# Fitting a nanobody to an MmcQ/YjbR family protein

The target was an MmcQ/YjbR family DNA-binding protein from Chloroflexota. The site was a mostly helical surface, where glycines and hydrophobic side chains lay among charged residues.

Target sequence: MVTDGDRAAEEGLAGIRAVLAGFEDVEERLSHGEAAWFVRGGRQVAMFADRHHDDRVAVWIAAPPGVQAALVAARPDRYFRPTYVGPRGWVGAWLDTDCDRDEIGGLLLMAVELARGGRHRRRR

Starting nanobody (VHH) sequence: EVQLVESGGGLVQPGRSLTLSCAASGFTVSNKYMGWYRQAPGKQRELVAAIILEYTTYADSVKGRFTISRDNAKNSIYLQMNSLRPEDTALYYCAAFFAFSLKTYWGQGTQVTVSS

This is the structural model for those sequences.
Amino acid sequence: MVTDGDRAAEEGLAGIRAVLAGFEDVEERLSHGEAAWFVRGGRQVAMFADRHHDDRVAVWIAAPPGVQAALVAARPDRYFRPTYVGPRGWVGAWLDTDCDRDEIGGLLLMAVELARGGRHRRRR
Amino acid sequence: EVQLVESGGGLVQPGRSLTLSCAASGFTVSNKYMGWYRQAPGKQRELVAAIILEYTTYADSVKGRFTISRDNAKNSIYLQMNSLRPEDTALYYCAAFFAFSLKTYWGQGTQVTVSS
């Protein structure tokens, strides 16, 4: 039986994979049973959170200073501070509600560029 | 309907500056991932600069010389190009990414030519 949460998880994960498949330097790995994305030689981009300690489906996205606070303040019905990585500035986006998927996709693109910046710094 | 209209291109001497503008309609620029791309003859289109919210990024070849910015009131993004070089000669495109829709909107482009 497919629940609304199962549909949201399947559609959300497929969408994130489609967005990130366009980057040859982005790799998907399992992290604690959830899909996670990393830039090869760089930092983590995002992590899927399928009912991770709650009944919600979300994606956690790496973000530079200020982005988490701005999104949560503007749309607390769509964005939140995730556990574990939230103190580092990451933002959570719920996928099991009326979300702005193209905005989330843009944040994923931002997160890829942010993750590559760490690679740049490591190279000198 | 989404539309992007670039302007501000032209012929300039090396070392000079230009400002490109991209006026958007059909969506608001304030929280969309947008960027400037360029394509020189015989080369692939490449990213120059991108912006979303307070985050900006630049190609290595333009860092320190080019600045992307956004004016939400005018629903526009800009590219300030300083210390122009002949290698910056290209057709410059504005782009808006609707990533989950797997759709990218492009302007028609504005030509920048840097020549003595």

The structures and outcomes here all came from prediction, not from laboratory measurement. Residues are numbered sequentially along each chain, not by an antibody scheme. Each trial made a mutation in the incumbent, the best design so far, and was judged against it.

## The three loops against the helices

Trial 1 made L53Q in the binder's CDR2 loop, and computed binding went down sharply. The leucine had rested against target L71, whereas the glutamine variant could not be placed reliably. A polar amide was probably a poor partner for that hydrophobic spot.

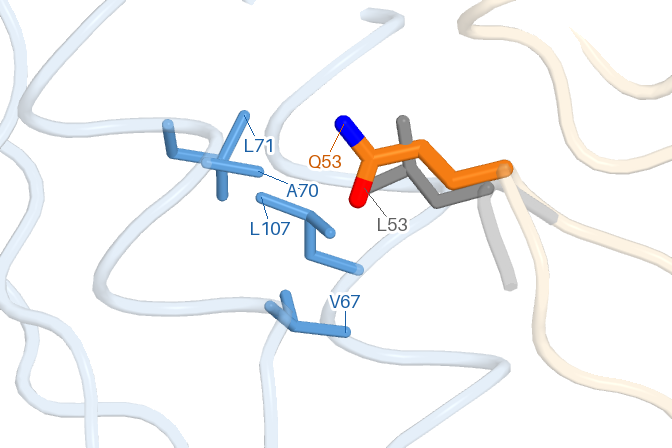
L53Q laid onto the earlier pose, with the old side chain in gray, the new one in orange and target V67, A70, L71 and L107 in blue. In every panel, a dashed line is a polar contact in that particular model; the text counts only contacts that most of the models share.

With F100Y in CDR3, trial 2 left computed binding about level. The phenylalanine had touched target G15, I16, V19, R101, I104 and G105, while its backbone hydrogen-bonded to target D102. Tyrosine lost I16, I104 and that bond. Contacts also shifted elsewhere: binder K32 and L53 gained some, I52 lost some, and N31 switched hydrogen-bond partners. These changes may have cancelled out, and the incumbent stayed.

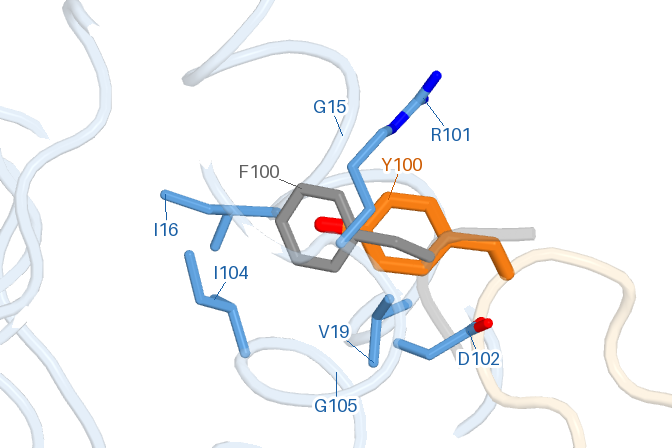
F100Y among target G15, I16, V19, R101, D102, I104 and G105.

Trial 3 put K32N into CDR1, and the modelled interface deteriorated badly. The lysine had only grazed target D102, yet no dependable pose emerged without it. So slight a contact hardly explains the loss, though a positive charge may have suited this acidic region.

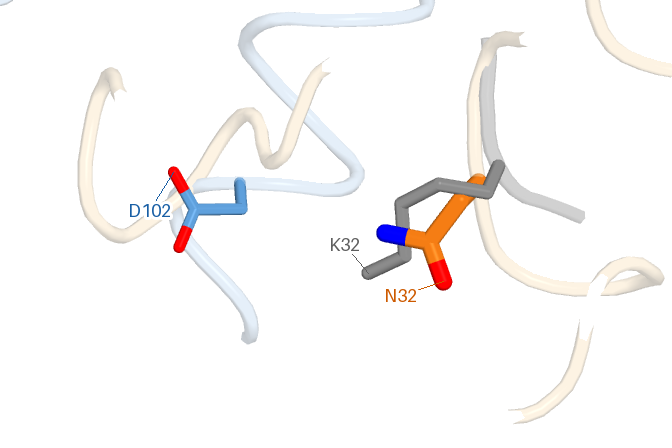
K32N laid onto the earlier pose, beside target D102.

Next door, Y33V in trial 4 sent computed binding far down. The tyrosine had lain across target G106, L109 and M110, and with valine the binder's position became uncertain. A glycine leaves a shallow hollow on a helix, which a broad ring can cover but a short, branched side chain probably could not reach.

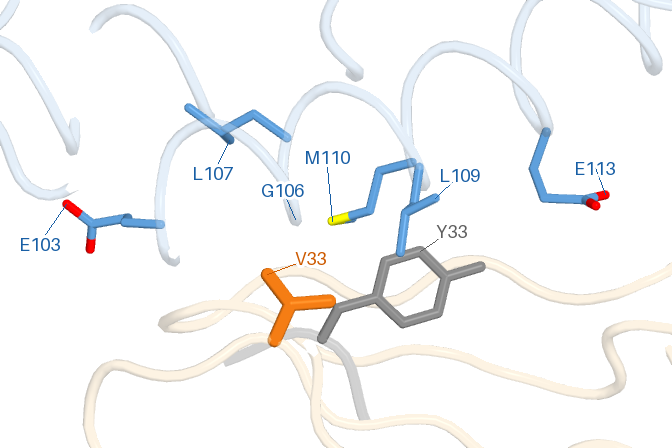
Y33V with target E103, G106, L107, L109, M110 and E113.

Trial 5, Y55R in CDR2, brought a severe deterioration of the modelled interface. Tyrosine had contacted target P64, M110 and E113. Arginine might in principle pair with that glutamate, but no convincing complex formed, suggesting that the ring's packing mattered more than a matching charge.

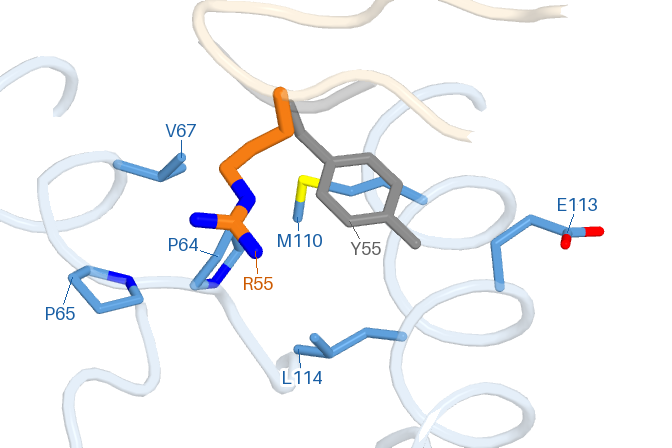
Y55R laid onto the earlier pose, near target P64, P65, V67, M110, E113 and L114.

Back in CDR1, trial 6 tested Y33A, and computed binding dropped steeply. A methyl group replaced the ring that had covered target G106, L109 and M110, and the pose was again unresolved. As with valine, the likely cause was too little side chain.

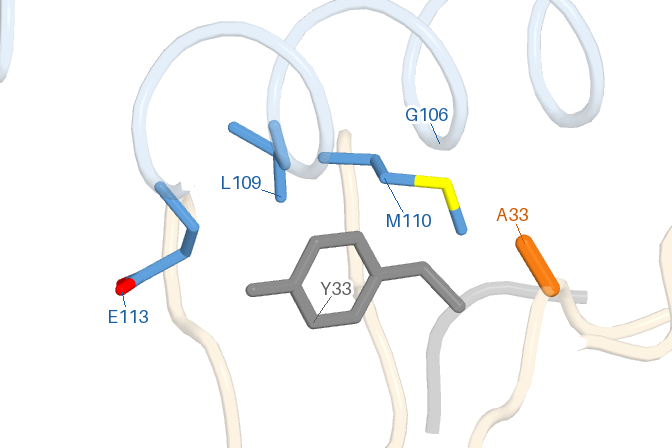
Y33A facing target G106, L109, M110 and E113.

## Around the target's acidic patch

Trial 7 introduced A99G in CDR3, and the modelled interface improved. Alanine's contacts with target V19 and G105 disappeared, but the backbone hydrogen bond to target D102 survived, and binder L102 now reached V19. Glycine allows backbone angles that other residues resist, so the loop may have settled more comfortably. The A99G design became the incumbent.

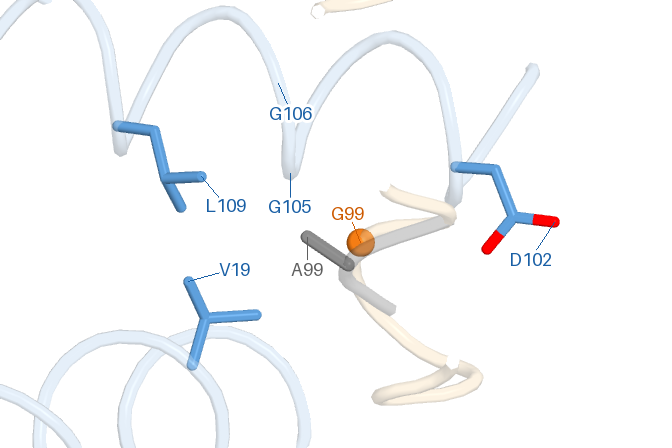
A99G with target V19, D102, G105, G106 and L109.

Computed binding went down when trial 8 made the adjacent mutation F98W. Phenylalanine had leaned on target D102, and tryptophan kept that contact while adding a hydrogen bond to it. The contacts alone do not explain the decline, although the larger ring may have been harder to accommodate.

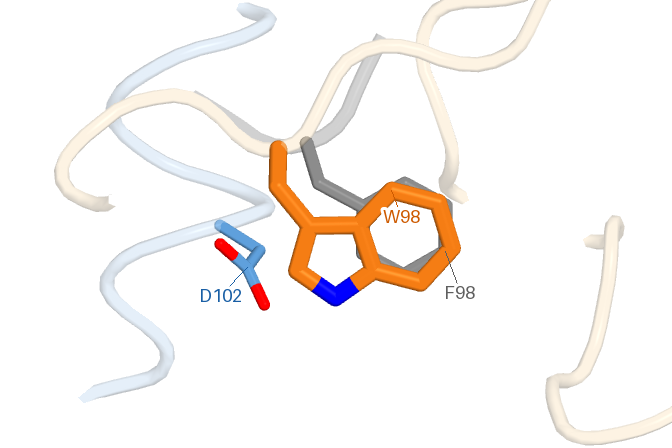
F98W beside target D102.

In trial 9, N31D in CDR1 made the modelled interface deteriorate greatly. Asparagine had hydrogen-bonded to target E103, whereas aspartate set a negative charge beside that glutamate. It gained a salt bridge to target R75, but binder F100 lost its backbone bond to target D102. Repulsion and the missing hydrogen bonds probably outweighed the new ion pair.

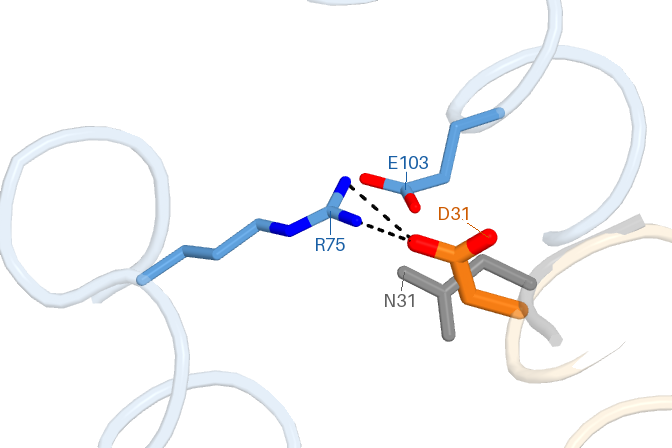
N31D with target R75 and E103.

## CDR3 along the target's N-terminal helix

Trial 10, L102M in the binder's CDR3, lowered computed binding. Leucine and methionine both lay against target A18 and V19, so the contacts offered no clear reason. Methionine's more flexible chain may have cost more to hold in place without reaching anything new.

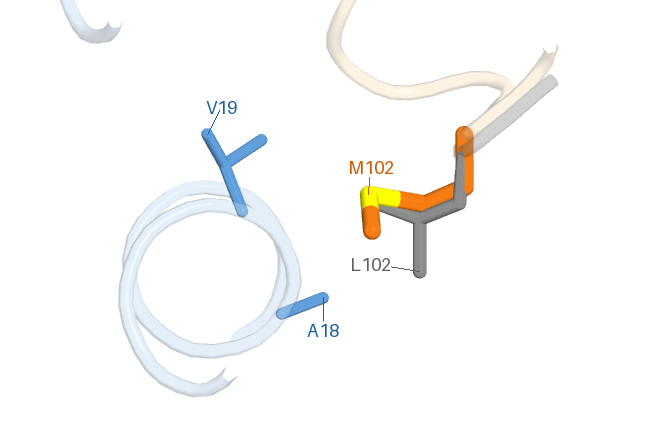
Binder L102M against target A18 and V19.

At the same position, L102G in trial 11 raised computed binding. Glycine gave up the packing against target A18 and V19, only brushing A18, and the wider interface rearranged. Binder K32 formed a salt bridge with target D102, binder L53 moved from target L71 to E103, and binder Y55 reached target V67. Meanwhile, binder N31 and I52 stopped packing against target E103 and L107, respectively. Removing the side chain may have let the whole nanobody seat itself better. L102G joined A99G in the incumbent.

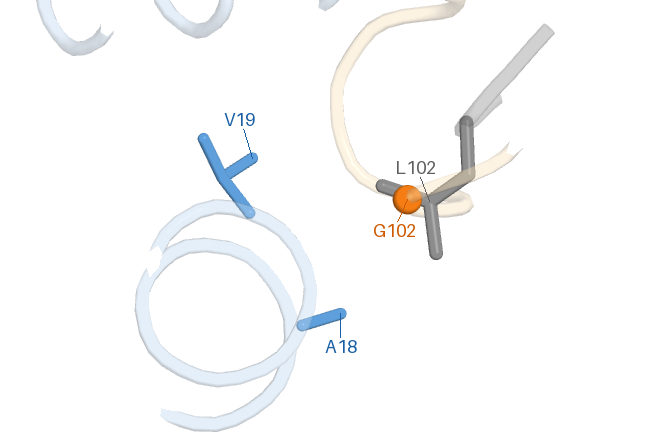
Binder L102G beside target A18 and V19.

Trial 12 tried F100L, and the modelled interface deteriorated drastically. In this incumbent, the binder's ring nestled among target G15, L95, R101 and I104. The leucine variant had no trustworthy pose, which suggested that hydrophobicity alone could not replace the ring's size and flat shape.

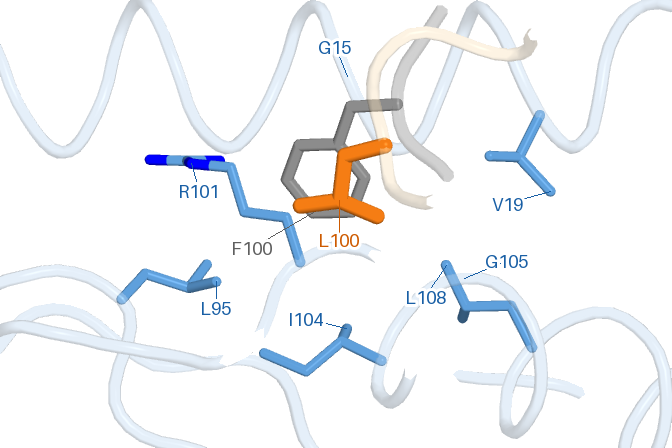
F100L among target G15, V19, L95, R101, I104, G105 and L108.

F100Y returned in trial 13, now alongside both new glycines, and computed binding fell a long way. Tyrosine kept contact with target G15, R101 and I104 but lost L95. The same mutation had been neutral in trial 2, when the ring had a different set of neighbours. Its new setting may have left less room for a polar hydroxyl. A mutation tolerated in one design need not be tolerated after the loop around it changes.

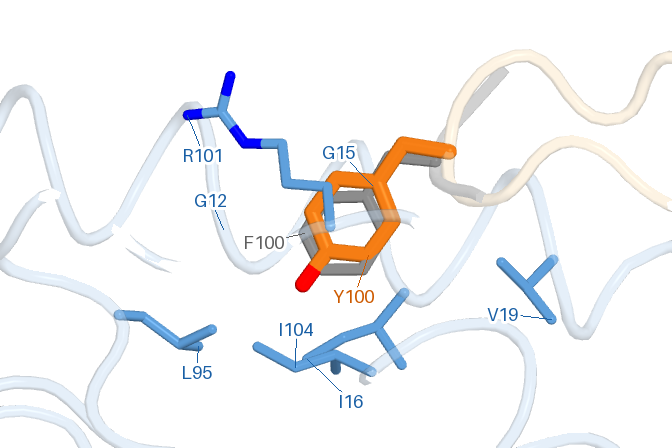
F100Y among target G12, G15, I16, V19, L95, R101 and I104.

## The surface around target L109 and M110

With F97L in CDR3, the modelled interface deteriorated in trial 14. Both side chains touched target L109, so no lost partner accounted for the result. The shorter leucine may simply have covered it less well.

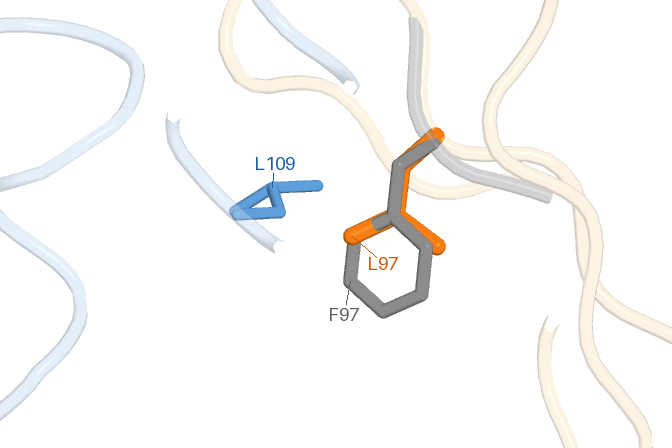
F97L beside target L109.

Trial 15 placed Y33W in CDR1, and computed binding held roughly steady. Tyrosine in the incumbent touched target G106 and L109, and tryptophan extended this to M110 and E113. Together with the valine and alanine results, this suggested that a large ring was useful here but that further bulk added little. Tyrosine was retained.

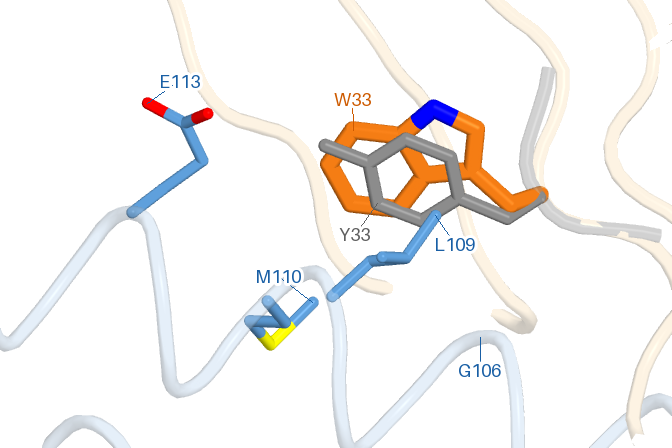
Y33W facing target G106, L109, M110 and E113.

After F97K in trial 16, the modelled interface was about as good as before. Lysine maintained the contact with target L109, while binder F100 picked up target V19 and G105. Lysine's long hydrocarbon stem may have supplied reach that leucine lacked, or the added F100 contacts may have offset losing the ring. The incumbent was unchanged.

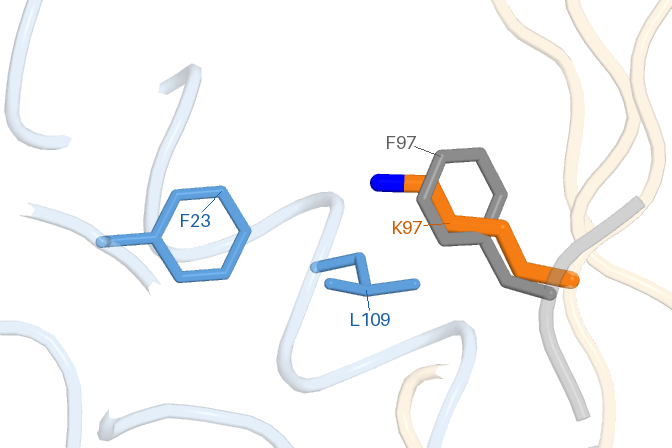
F97K near target F23 and L109.

Trial 17 made Y55F in CDR2, and computed binding went up. By now the tyrosine lay against target V67, L71 and M110. Phenylalanine kept those partners and added A70, while binder F100 gained target G12. Dropping the hydroxyl while keeping the ring plausibly suited this hydrophobic patch, consistent with the earlier loss on introducing arginine. Y55F was carried forward.

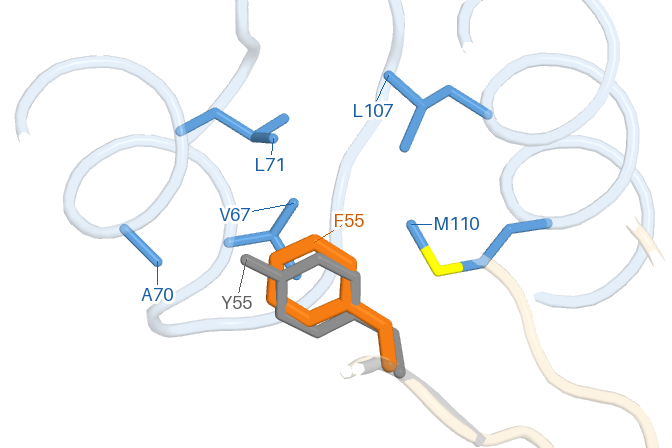
Y55F against target V67, A70, L71, L107 and M110.

## The whole interface

The best design was Y55F/A99G/L102G, whose computed binding was far above that of the start and whose interface was predicted with confidence.

Final sequence: EVQLVESGGGLVQPGRSLTLSCAASGFTVSNKYMGWYRQAPGKQRELVAAIILEFTTYADSVKGRFTISRDNAKNSIYLQMNSLRPEDTALYYCAAFFGFSGKTYWGQGTQVTVSS

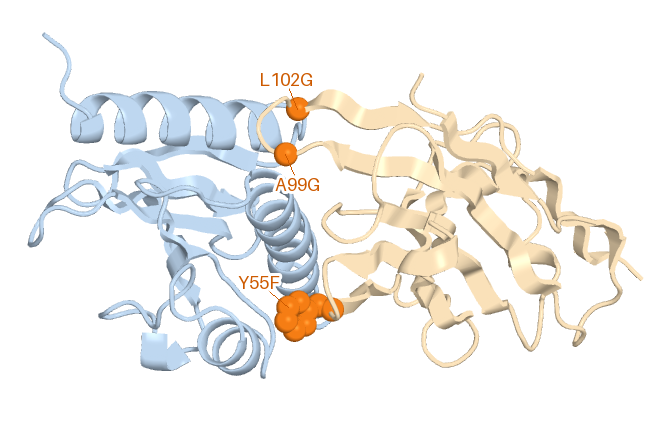
The final complex, with the target in pale blue, the binder in pale orange and the Y55F/A99G/L102G positions as orange spheres.

Against this target, the predictions favored aromatic rings on the glycine-bearing and hydrophobic helix faces. Phenylalanine did best at binder position 100, against target G12, G15, L95, R101 and I104, and at position 55, against target V67, A70, L71 and M110. Binder position 33 accepted tyrosine or tryptophan over target G106 and L109. Position 97 accepted phenylalanine or lysine, and position 53 preferred leucine to glutamine.

At the acidic patch, the predictions favored a neutral hydrogen-bonding residue at binder position 31 and lysine at 32, which ended up paired with target D100 and D102, respectively. Glycine was preferred at binder positions 99 and 102, with the backbone of G99 also bonding to target D102.

The binder changes they disfavored were small side chains at 33, a negative charge at 31, asparagine at 32, arginine at 55, leucine at 97 or 100, tryptophan at 98, methionine at 102 and, once both glycines were in place, tyrosine at 100.